Biochemist: The target is a DUF305 domain-containing protein from Methylobacteriaceae: MQMSGSRGVPAGADYNESDADFMMRMVPHHRMAVSMAASAYSNAKNPFVRDFALKIFAAQKAEIENMERWLMARGLKPASSM

The starting antibody Fv, numbered sequentially along each chain, is: VH: QVQLVQSGAEVKKPGSSVKVSCKASGGSISLDFISWVRQAPGQGLEWMGWIFLSLGKTNYAQKFQGRVIITADESSNTAYMELNSLKSEDTAVYYCAKLDALPDPSDSNKNTFALDIWGQGTMVTVSS VL: DIVLTQTPLSLPVSLGDQASISCRSSQSLLESDGNTYLHWYLQKPGQSPKLLIYKISNRFSGVPDRFSGSGSGTDFTLKISRVEAEDLGVYFCSQHSIPRPGTFGAGTKLELK

The predicted pose of the binder on its target:
């Protein structure tokens, strides 16, 4: 078992424990927001809320993809919860 | 890139049910909408419904309300479509497809809601 | 349900011709977010459909610039400036009307004369 994102930061890495912690923990936070936005977009009556939810959905889903790519390139995985 | 692989062809009798699977590889679809679309031989496309995997939230086309059940198993990255009370008119190729909500780099509004990745199709034949 | 009416249902062409396919919606497809989720797909024989154009006029990745989409409200058009052999097949327009599943037009078969 390889430790990741904590004391296991490789010597000479381009990131530190704080970088890894932020990226690993922000993914599950964004996943929750994306799920909330999906529900709101589908169920909202008010057009402003529906439009707002759609924008959040798209933006944060793209950010998850970027964060996961950054983690994968460094042998790290998203945290399982926030 | 995500790929969608569907279960194999099936032959069914009228009145029975069929359940088709759609497994994703090359990426998670837990935060995606997966649609089911069918095509009878020599005919056009019919949209059956969709599911948002992580919530299990579904919407069905009115024509299929009461006969279709779309489900998901997030842990196996798989969506399912079950069609009940089969009739000969249900003979068709059944497709799953990912409804893309991810931004296109050239699209400032970021959502497409178009079916960008399709499974290979599953032929379901209903005959007595 | 929203009905999409495609014309023509069959479009015979010679290679190099310009082709134009119409899709008319039974109601406006403009959503409250300012988007119109009207899309075009091509299905070649024996293949799954493939996305060509999304949200009226945006070419999907890898789609040649000879394909263009236009329209608004209820009337939409797909144009091919110079038809090539690889463009032959059935073209479908579709709409996505959240929260309900979308609908498809009946298709237009682009075929050689």
């Amino acid at each position: 078992m390889q430790m990741s994102g904590s004391r296991g930061v490789p010597a000479g890495a381009d990131y530190n424990e704080s970088d890894a912690d932020f990226m690993m923990r922000m993914v599950p936070h964004h996943r929750m927001a994306v799920s909330m936005a999906a529900s709101a977009y589908s169920n909202a009556k008010n057009p402003f809320v529906r439009d707002f939810a759609l924008k959040i959905f798209a933006a944060q889903k793209a950010e998850i993809e970027n964060m996961e790519r950054w983690l994968m390139a460094r042998g790290l995985k998203p945290a399982s919860s926030m | 890139q995500v790929q969608l692989v569907q279960s194999g062809a099936e032959v069914k009798k009228p009145g029975s049910s069929v359940k088709v699977s759609c497994k994703a590889s090359g990426g998670s679809i837990s935060l995606d909408f997966i649609s089911w679309v069918r095509q009878a031989p020599g005919q056009g496309l019919e949209w059956m419904g969709w599911i948002f995997l992580s919530l299990g939230k579904t919407n069905y086309a009115q024509k299929f309300q009461g006969r279709v059940i779309i489900t998901a198993d997030e842990s196996s990255n798989t969506a399912y479509m079950e069609l009940n009370s089969l009739k000969s008119e249900d003979t068709a190729v059944y497709y799953c497809a990912k409804l893309d909500a991810l931004p296109d780099p050239s699209d400032s509004n970021k959502n497409t809601f178009a079916l960008d990745i399709w499974g290979q199709g599953t032929m379901v034949t209903v005959s007595s | 349900d929203i009905v999409l009416t495609q014309t023509p249902l069959s479009l015979p062409v010679s290679l190099g011709d310009q082709a134009s396919i119409s899709c008319r919606s039974s109601q406006s497809l403009l959503e409250s977010d300012g988007n119109t989720y009207l899309h075009w797909y091509l299905q070649k024989p024996g293949q799954s459909p493939k996305l060509l154009i999304y949200k009226i006029s945006n070419r999907f990745s890898g789609v040649p610039d000879r394909f263009s989409g236009s329209g608004s409200g209820t009337d939409f058009t797909l144009k091919i400036s110079r038809v090539e052999a690889e463009d032959l097949g059935v073209y479908f327009c579709s709409q996505h009307s959240i929260p309900r599943p979308g609908t498809f037009g009946a298709g237009t078969k682009l075929e050689l004369k």

Structural biologist: All the structures and binding effects here are computed predictions, and none is measured.

Biochemist: Is the heavy-chain asparagine 111 to tyrosine mutant an improvement over the starting design?

Structural biologist: Yes, a large predicted improvement, and it becomes the template. Asparagine in this CDR-H3 position rests against target Leu54 and Ala58. Tyrosine keeps both and adds Lys55, probably because its broad ring covers more of the helix. Nearby, heavy-chain Lys110 gains a salt bridge to target Asp51, although light-chain Ser32 loses its hydrogen bond there.

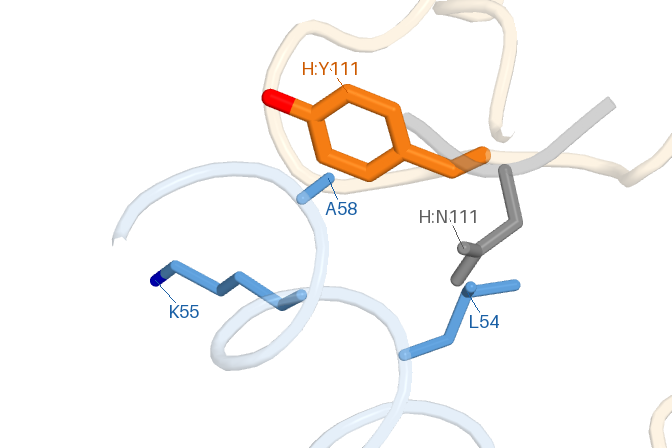
Heavy-chain asparagine 111 to tyrosine, with the old side chain gray, the new one orange, and target Leu54, Lys55 and Ala58 blue. In every panel, a dashed line is a polar contact in that particular model; the discussion ignores those that don't recur across predictions.

Biochemist: Would a mutant with heavy-chain serine 54 to asparagine and light-chain aspartate 33 to tyrosine be preferred over the template?

Structural biologist: Yes, it is predicted to bind better, and both mutations carry forward. The asparagine preserves serine's hydrogen bond to target Ser35. In CDR-L1, the aspartate sits near the negative target Asp51, whereas tyrosine lies against target Pro47 and Phe48. Trading repulsion for nonpolar contact plausibly helps, but the mutations come together, so neither gets sole credit.

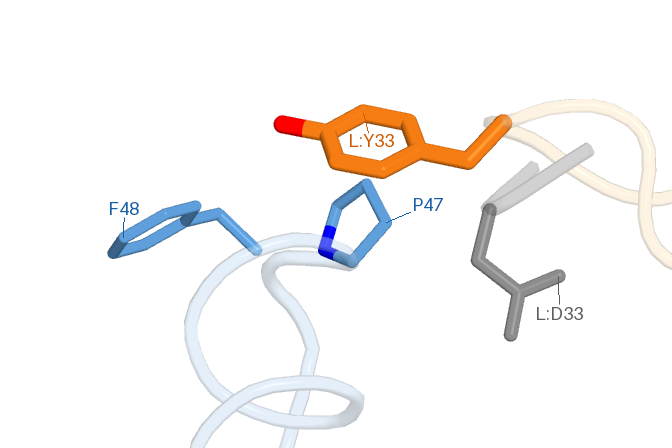
Light-chain aspartate 33 to tyrosine, beside target Pro47 and Phe48.

Biochemist: Does heavy-chain phenylalanine 113 to tryptophan hurt binding?

Structural biologist: No, predicted binding is essentially unchanged, so the template stays. Both rings contact target Tyr41, Leu54 and Phe57. Tryptophan adds a hydrogen bond to Tyr41, but losses elsewhere may offset it, including the salt bridge from light-chain Glu31 to target Arg50.

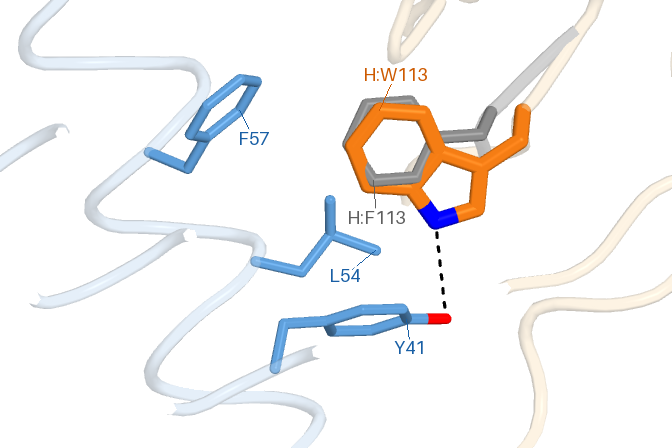
Heavy-chain phenylalanine 113 to tryptophan, with target Tyr41, Leu54 and Phe57.

Biochemist: How do heavy-chain asparagine 54 to arginine and alanine 101 to arginine together change binding?

Structural biologist: They erode predicted binding, and neither is kept. Heavy-chain Arg54 gives up the hydrogen bond to target Ser35 and approaches target Arg31. Heavy-chain Arg101 retains alanine's contact with target Ala58 and forms a salt bridge to Glu65, but also comes close to Lys61. Each arginine thus meets another positive charge, which may outweigh the new bridge.

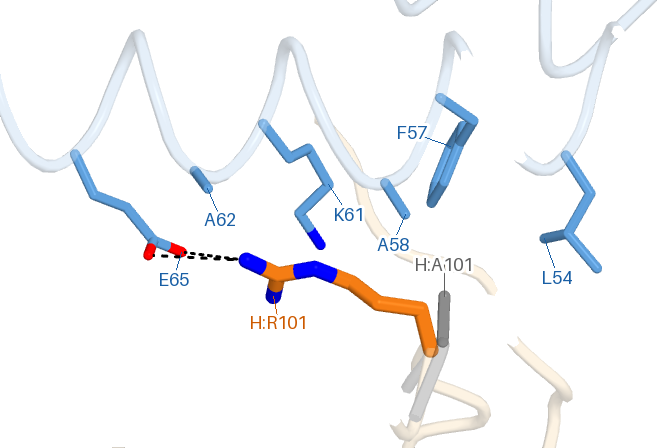
Heavy-chain alanine 101 to arginine, with target residues including Ala58, Lys61 and Glu65.

Biochemist: Is heavy-chain tyrosine 111 to asparagine, combined with light-chain serine 32 to histidine, an improvement over the template?

Structural biologist: No, the prediction is a large step backward, and both are dropped. The histidine touches target Pro47, as serine does. The asparagine keeps only target Leu54, losing Lys55 and Ala58, and the antibody shifts on the target. The first mutant makes the missing tyrosine the likelier cause, though the histidine may contribute.

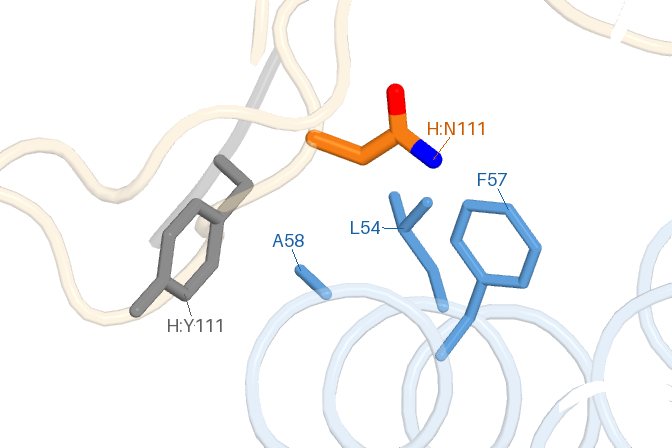
Heavy-chain tyrosine 111 to asparagine, with target Leu54, Phe57 and Ala58.

Biochemist: Would the light-chain tyrosine 33 to phenylalanine mutant be preferred for engaging the target?

Structural biologist: No, neither is predicted to bind better, so tyrosine stays. Phenylalanine maintains the contacts with target Pro47 and Phe48 and also meets Asp51. The hydroxyl therefore seems dispensable on this patch.

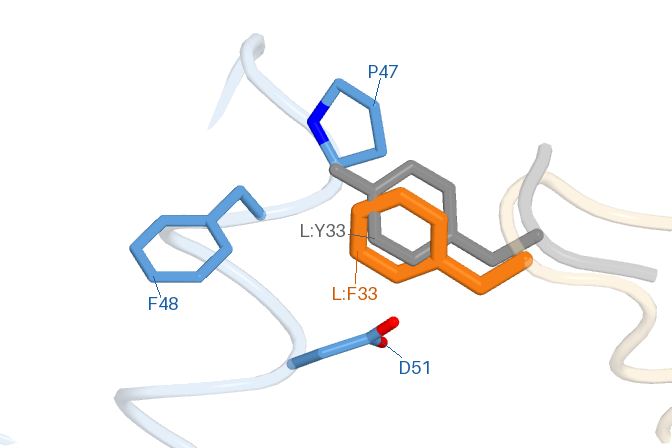
Light-chain tyrosine 33 to phenylalanine, with target Pro47, Phe48 and Asp51.

Biochemist: Does heavy-chain lysine 57 to serine hurt binding?

Structural biologist: No, modelled binding is about the same, and the template keeps lysine. This CDR-H2 lysine leans on target Ser42 and hydrogen-bonds to Asn43, while the shorter serine makes no lasting contact. Those interactions apparently add little, perhaps because water serves these polar groups equally well.

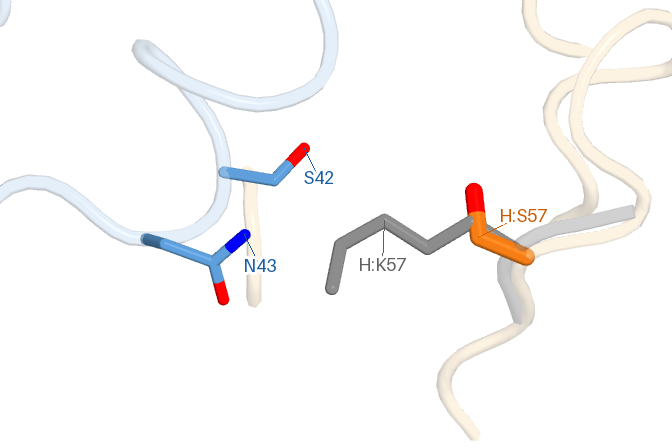
Heavy-chain lysine 57 to serine, with target Ser42 and Asn43.

Biochemist: What does heavy-chain aspartate 32 to alanine do to binding?

Structural biologist: It weakens predicted binding, so aspartate stays. This CDR-H1 residue forms a salt bridge with target Lys61, which alanine only grazes. The hydrogen bond from heavy-chain Ser30 to target Arg31 also disappears. The likely lesson is that the target's lysine favors a negative partner here.

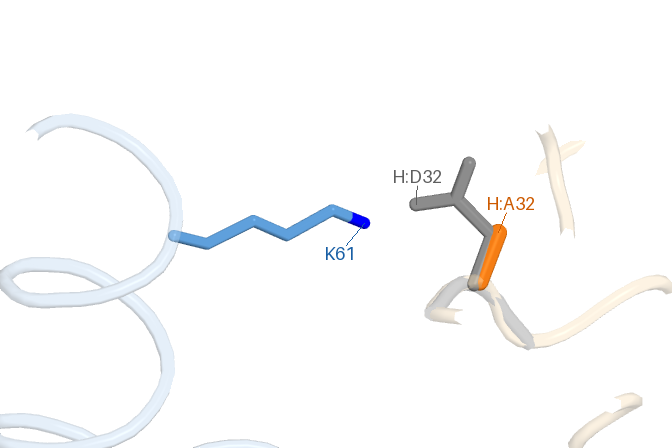
Heavy-chain aspartate 32 to alanine, with target Lys61.

Biochemist: Is heavy-chain tyrosine 111 to leucine an improvement over the template?

Structural biologist: No, it is a predicted step backward and is not kept. Leucine still contacts target Leu54 and Lys55 but misses Ala58, and heavy-chain Asn109 no longer rests against that lysine. Hydrophobicity alone seems insufficient, and a flat ring may fit this helix face better than a branched chain.

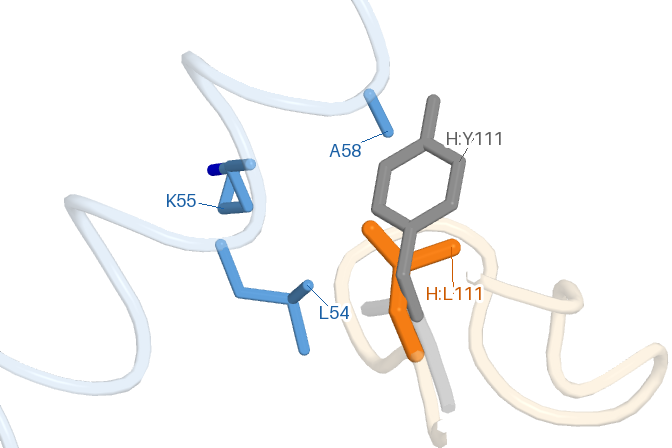
Heavy-chain tyrosine 111 to leucine, with target Leu54, Lys55 and Ala58.

Biochemist: Would the heavy-chain phenylalanine 113 to glycine mutant be preferred?

Structural biologist: No, the template is predicted to bind far better and is retained. Phenylalanine nestles among target Tyr41, Leu54 and Phe57, whereas glycine has no side chain to engage them. That probably leaves a hydrophobic hollow unfilled, and new contacts from heavy-chain Pro103 to target Ala58 and Ala62 do not make up for it.

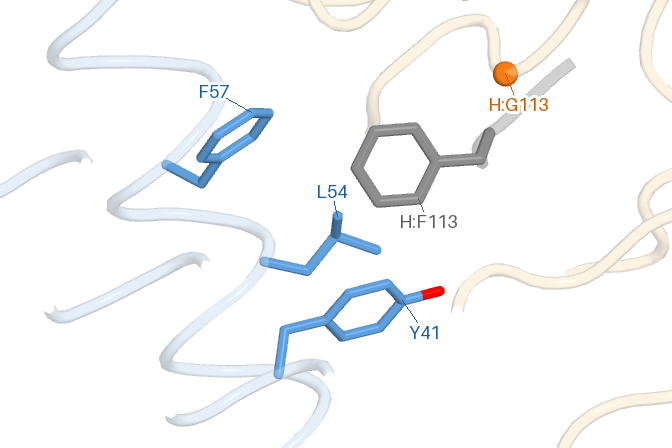
Heavy-chain phenylalanine 113 to glycine, with target Tyr41, Leu54 and Phe57.

Biochemist: Does light-chain isoleucine 98 to arginine hurt binding?

Structural biologist: No, computed binding is essentially unchanged, and isoleucine stays. From CDR-L3 it presses against target Tyr41 and Arg50, which arginine only brushes. Light-chain Tyr37 meanwhile gains contact with target Leu54, so the loss may be either minor or compensated.

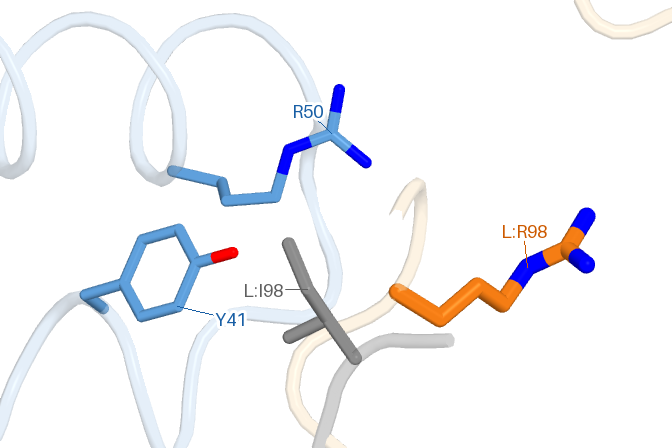
Light-chain isoleucine 98 to arginine, with target Tyr41 and Arg50.

Biochemist: How does binding change with heavy-chain aspartate 32 to arginine plus heavy-chain leucine 55 to methionine?

Structural biologist: Predicted binding falls sharply, and the template stands. Methionine contacts target Ser35 just as leucine does. Arginine replaces the salt bridge to target Lys61 with a like-charge encounter, although it pairs with target Glu65 and heavy-chain Asp100 picks up the lysine. Given the alanine result at position 32, I suspect the charge reversal, but methionine's effect is not isolated.

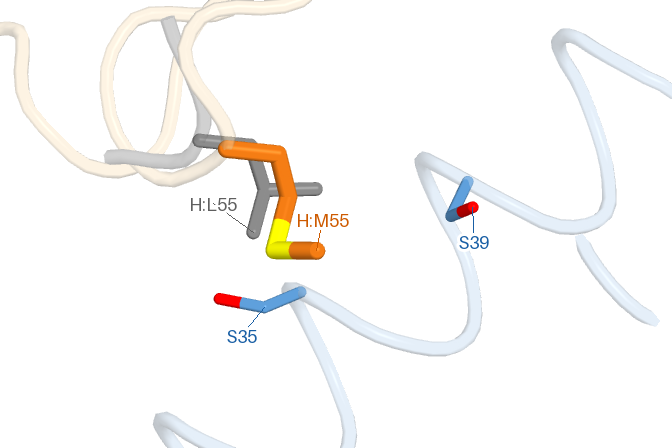
Heavy-chain leucine 55 to methionine, with target Ser35 and Ser39.

Biochemist: Is the light-chain tyrosine 37 to proline mutant an improvement?

Structural biologist: Yes, a predicted improvement, and it becomes the template. Neither residue holds a consistent contact with the target. Light-chain Tyr33 gains contact with target Asp51, while heavy-chain Trp50 and Asn109 lose interactions with target Ser42 and Lys55, respectively. These contacts do not explain the gain. Proline might favor a useful CDR-L1 shape, but that is conjecture.

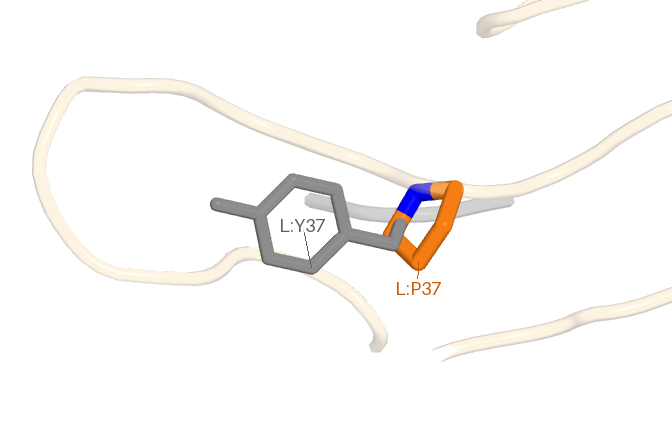
Light-chain tyrosine 37 to proline, with no target residue near enough to be drawn.

Biochemist: Would heavy-chain tyrosine 111 to histidine be preferred over this template?

Structural biologist: No, neither is expected to bind better, so tyrosine remains. Histidine keeps target Leu54 and Ala58 while letting go of Lys55. Since it matches tyrosine where leucine and asparagine fall short, a flat aromatic ring looks like the useful feature.

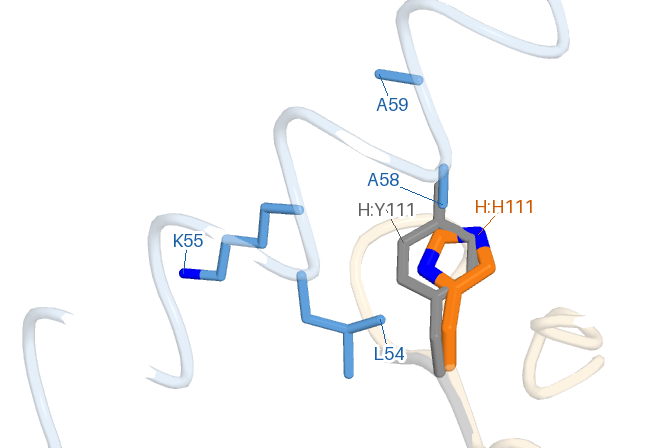
Heavy-chain tyrosine 111 to histidine, with target Leu54, Lys55, Ala58 and Ala59.

Biochemist: Does heavy-chain aspartate 100 to proline hurt binding?

Structural biologist: Yes, it hurts predicted binding badly and is discarded. The aspartate only skims target Lys61, yet with proline the antibody cannot be placed reliably on the target, so there are no new contacts to interpret. Proline restricts the backbone and removes its amide hydrogen, which could distort CDR-H3.

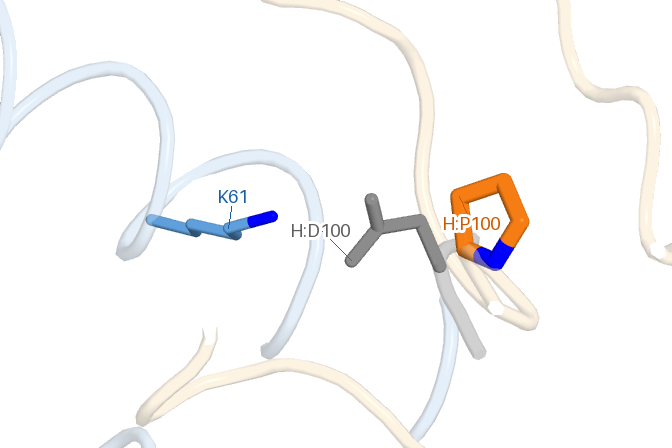
Heavy-chain aspartate 100 to proline, with target Lys61.

Biochemist: Briefly, how does heavy-chain asparagine 109 to glycine change binding?

Structural biologist: It leaves predicted binding as is, and the template is unchanged. Either residue makes only glancing contact with target Lys55, so this side chain seems to matter little. Heavy-chain Lys110 gains a salt bridge to target Asp51, with no evident net benefit.

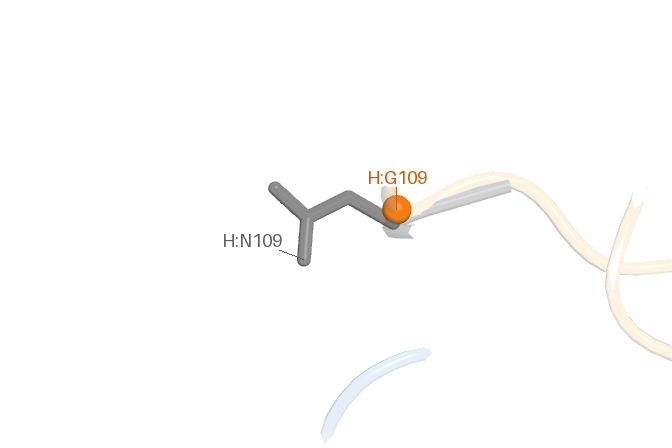
Heavy-chain asparagine 109 to glycine, with no target residue close enough to show.

Biochemist: Which design is best overall?

Structural biologist: The one carrying heavy-chain serine 54 to asparagine and asparagine 111 to tyrosine, with light-chain aspartate 33 to tyrosine and tyrosine 37 to proline. It is predicted to bind far better than the start, with a confidently modelled interface: VH: QVQLVQSGAEVKKPGSSVKVSCKASGGSISLDFISWVRQAPGQGLEWMGWIFLNLGKTNYAQKFQGRVIITADESSNTAYMELNSLKSEDTAVYYCAKLDALPDPSDSNKYTFALDIWGQGTMVTVSS VL: DIVLTQTPLSLPVSLGDQASISCRSSQSLLESYGNTPLHWYLQKPGQSPKLLIYKISNRFSGVPDRFSGSGSGTDFTLKISRVEAEDLGVYFCSQHSIPRPGTFGAGTKLELK

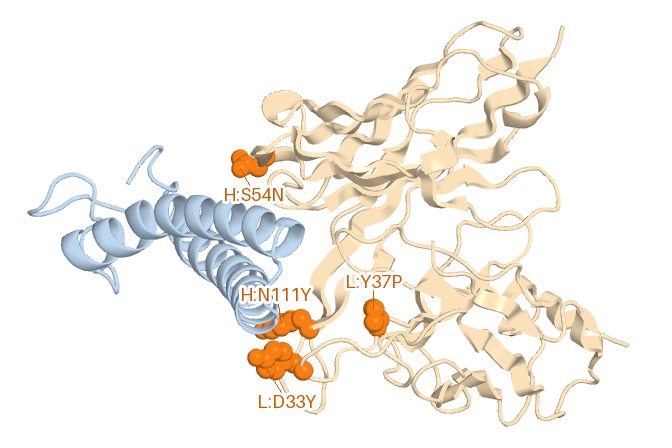
The final complex, with the target pale blue, the binder pale orange and the side chains that differ from the start as orange spheres.

Biochemist: What does this target want from a binder?

Structural biologist: The predictions favor aromatic rings from CDR-H3 against its helices. Heavy-chain 111 does best with tyrosine or histidine over target Leu54 and Ala58, and heavy-chain 113 with phenylalanine or tryptophan among target Tyr41, Leu54 and Phe57. They also favor aspartate at heavy-chain 32, opposite target Lys61.

A ring at light-chain 33, beside target Pro47 and Phe48, is favored together with a heavy-chain Asn54 that hydrogen-bonds to target Ser35. Proline at light-chain 37 helps, apparently indirectly. Heavy-chain 57 and 109 and light-chain 98 tolerate the substitutions tried.

The predictions argue against removing either CDR-H3 ring, putting proline at heavy-chain 100, or bringing arginines near target Arg31 and Lys61, even when a salt bridge to target Glu65 comes with them.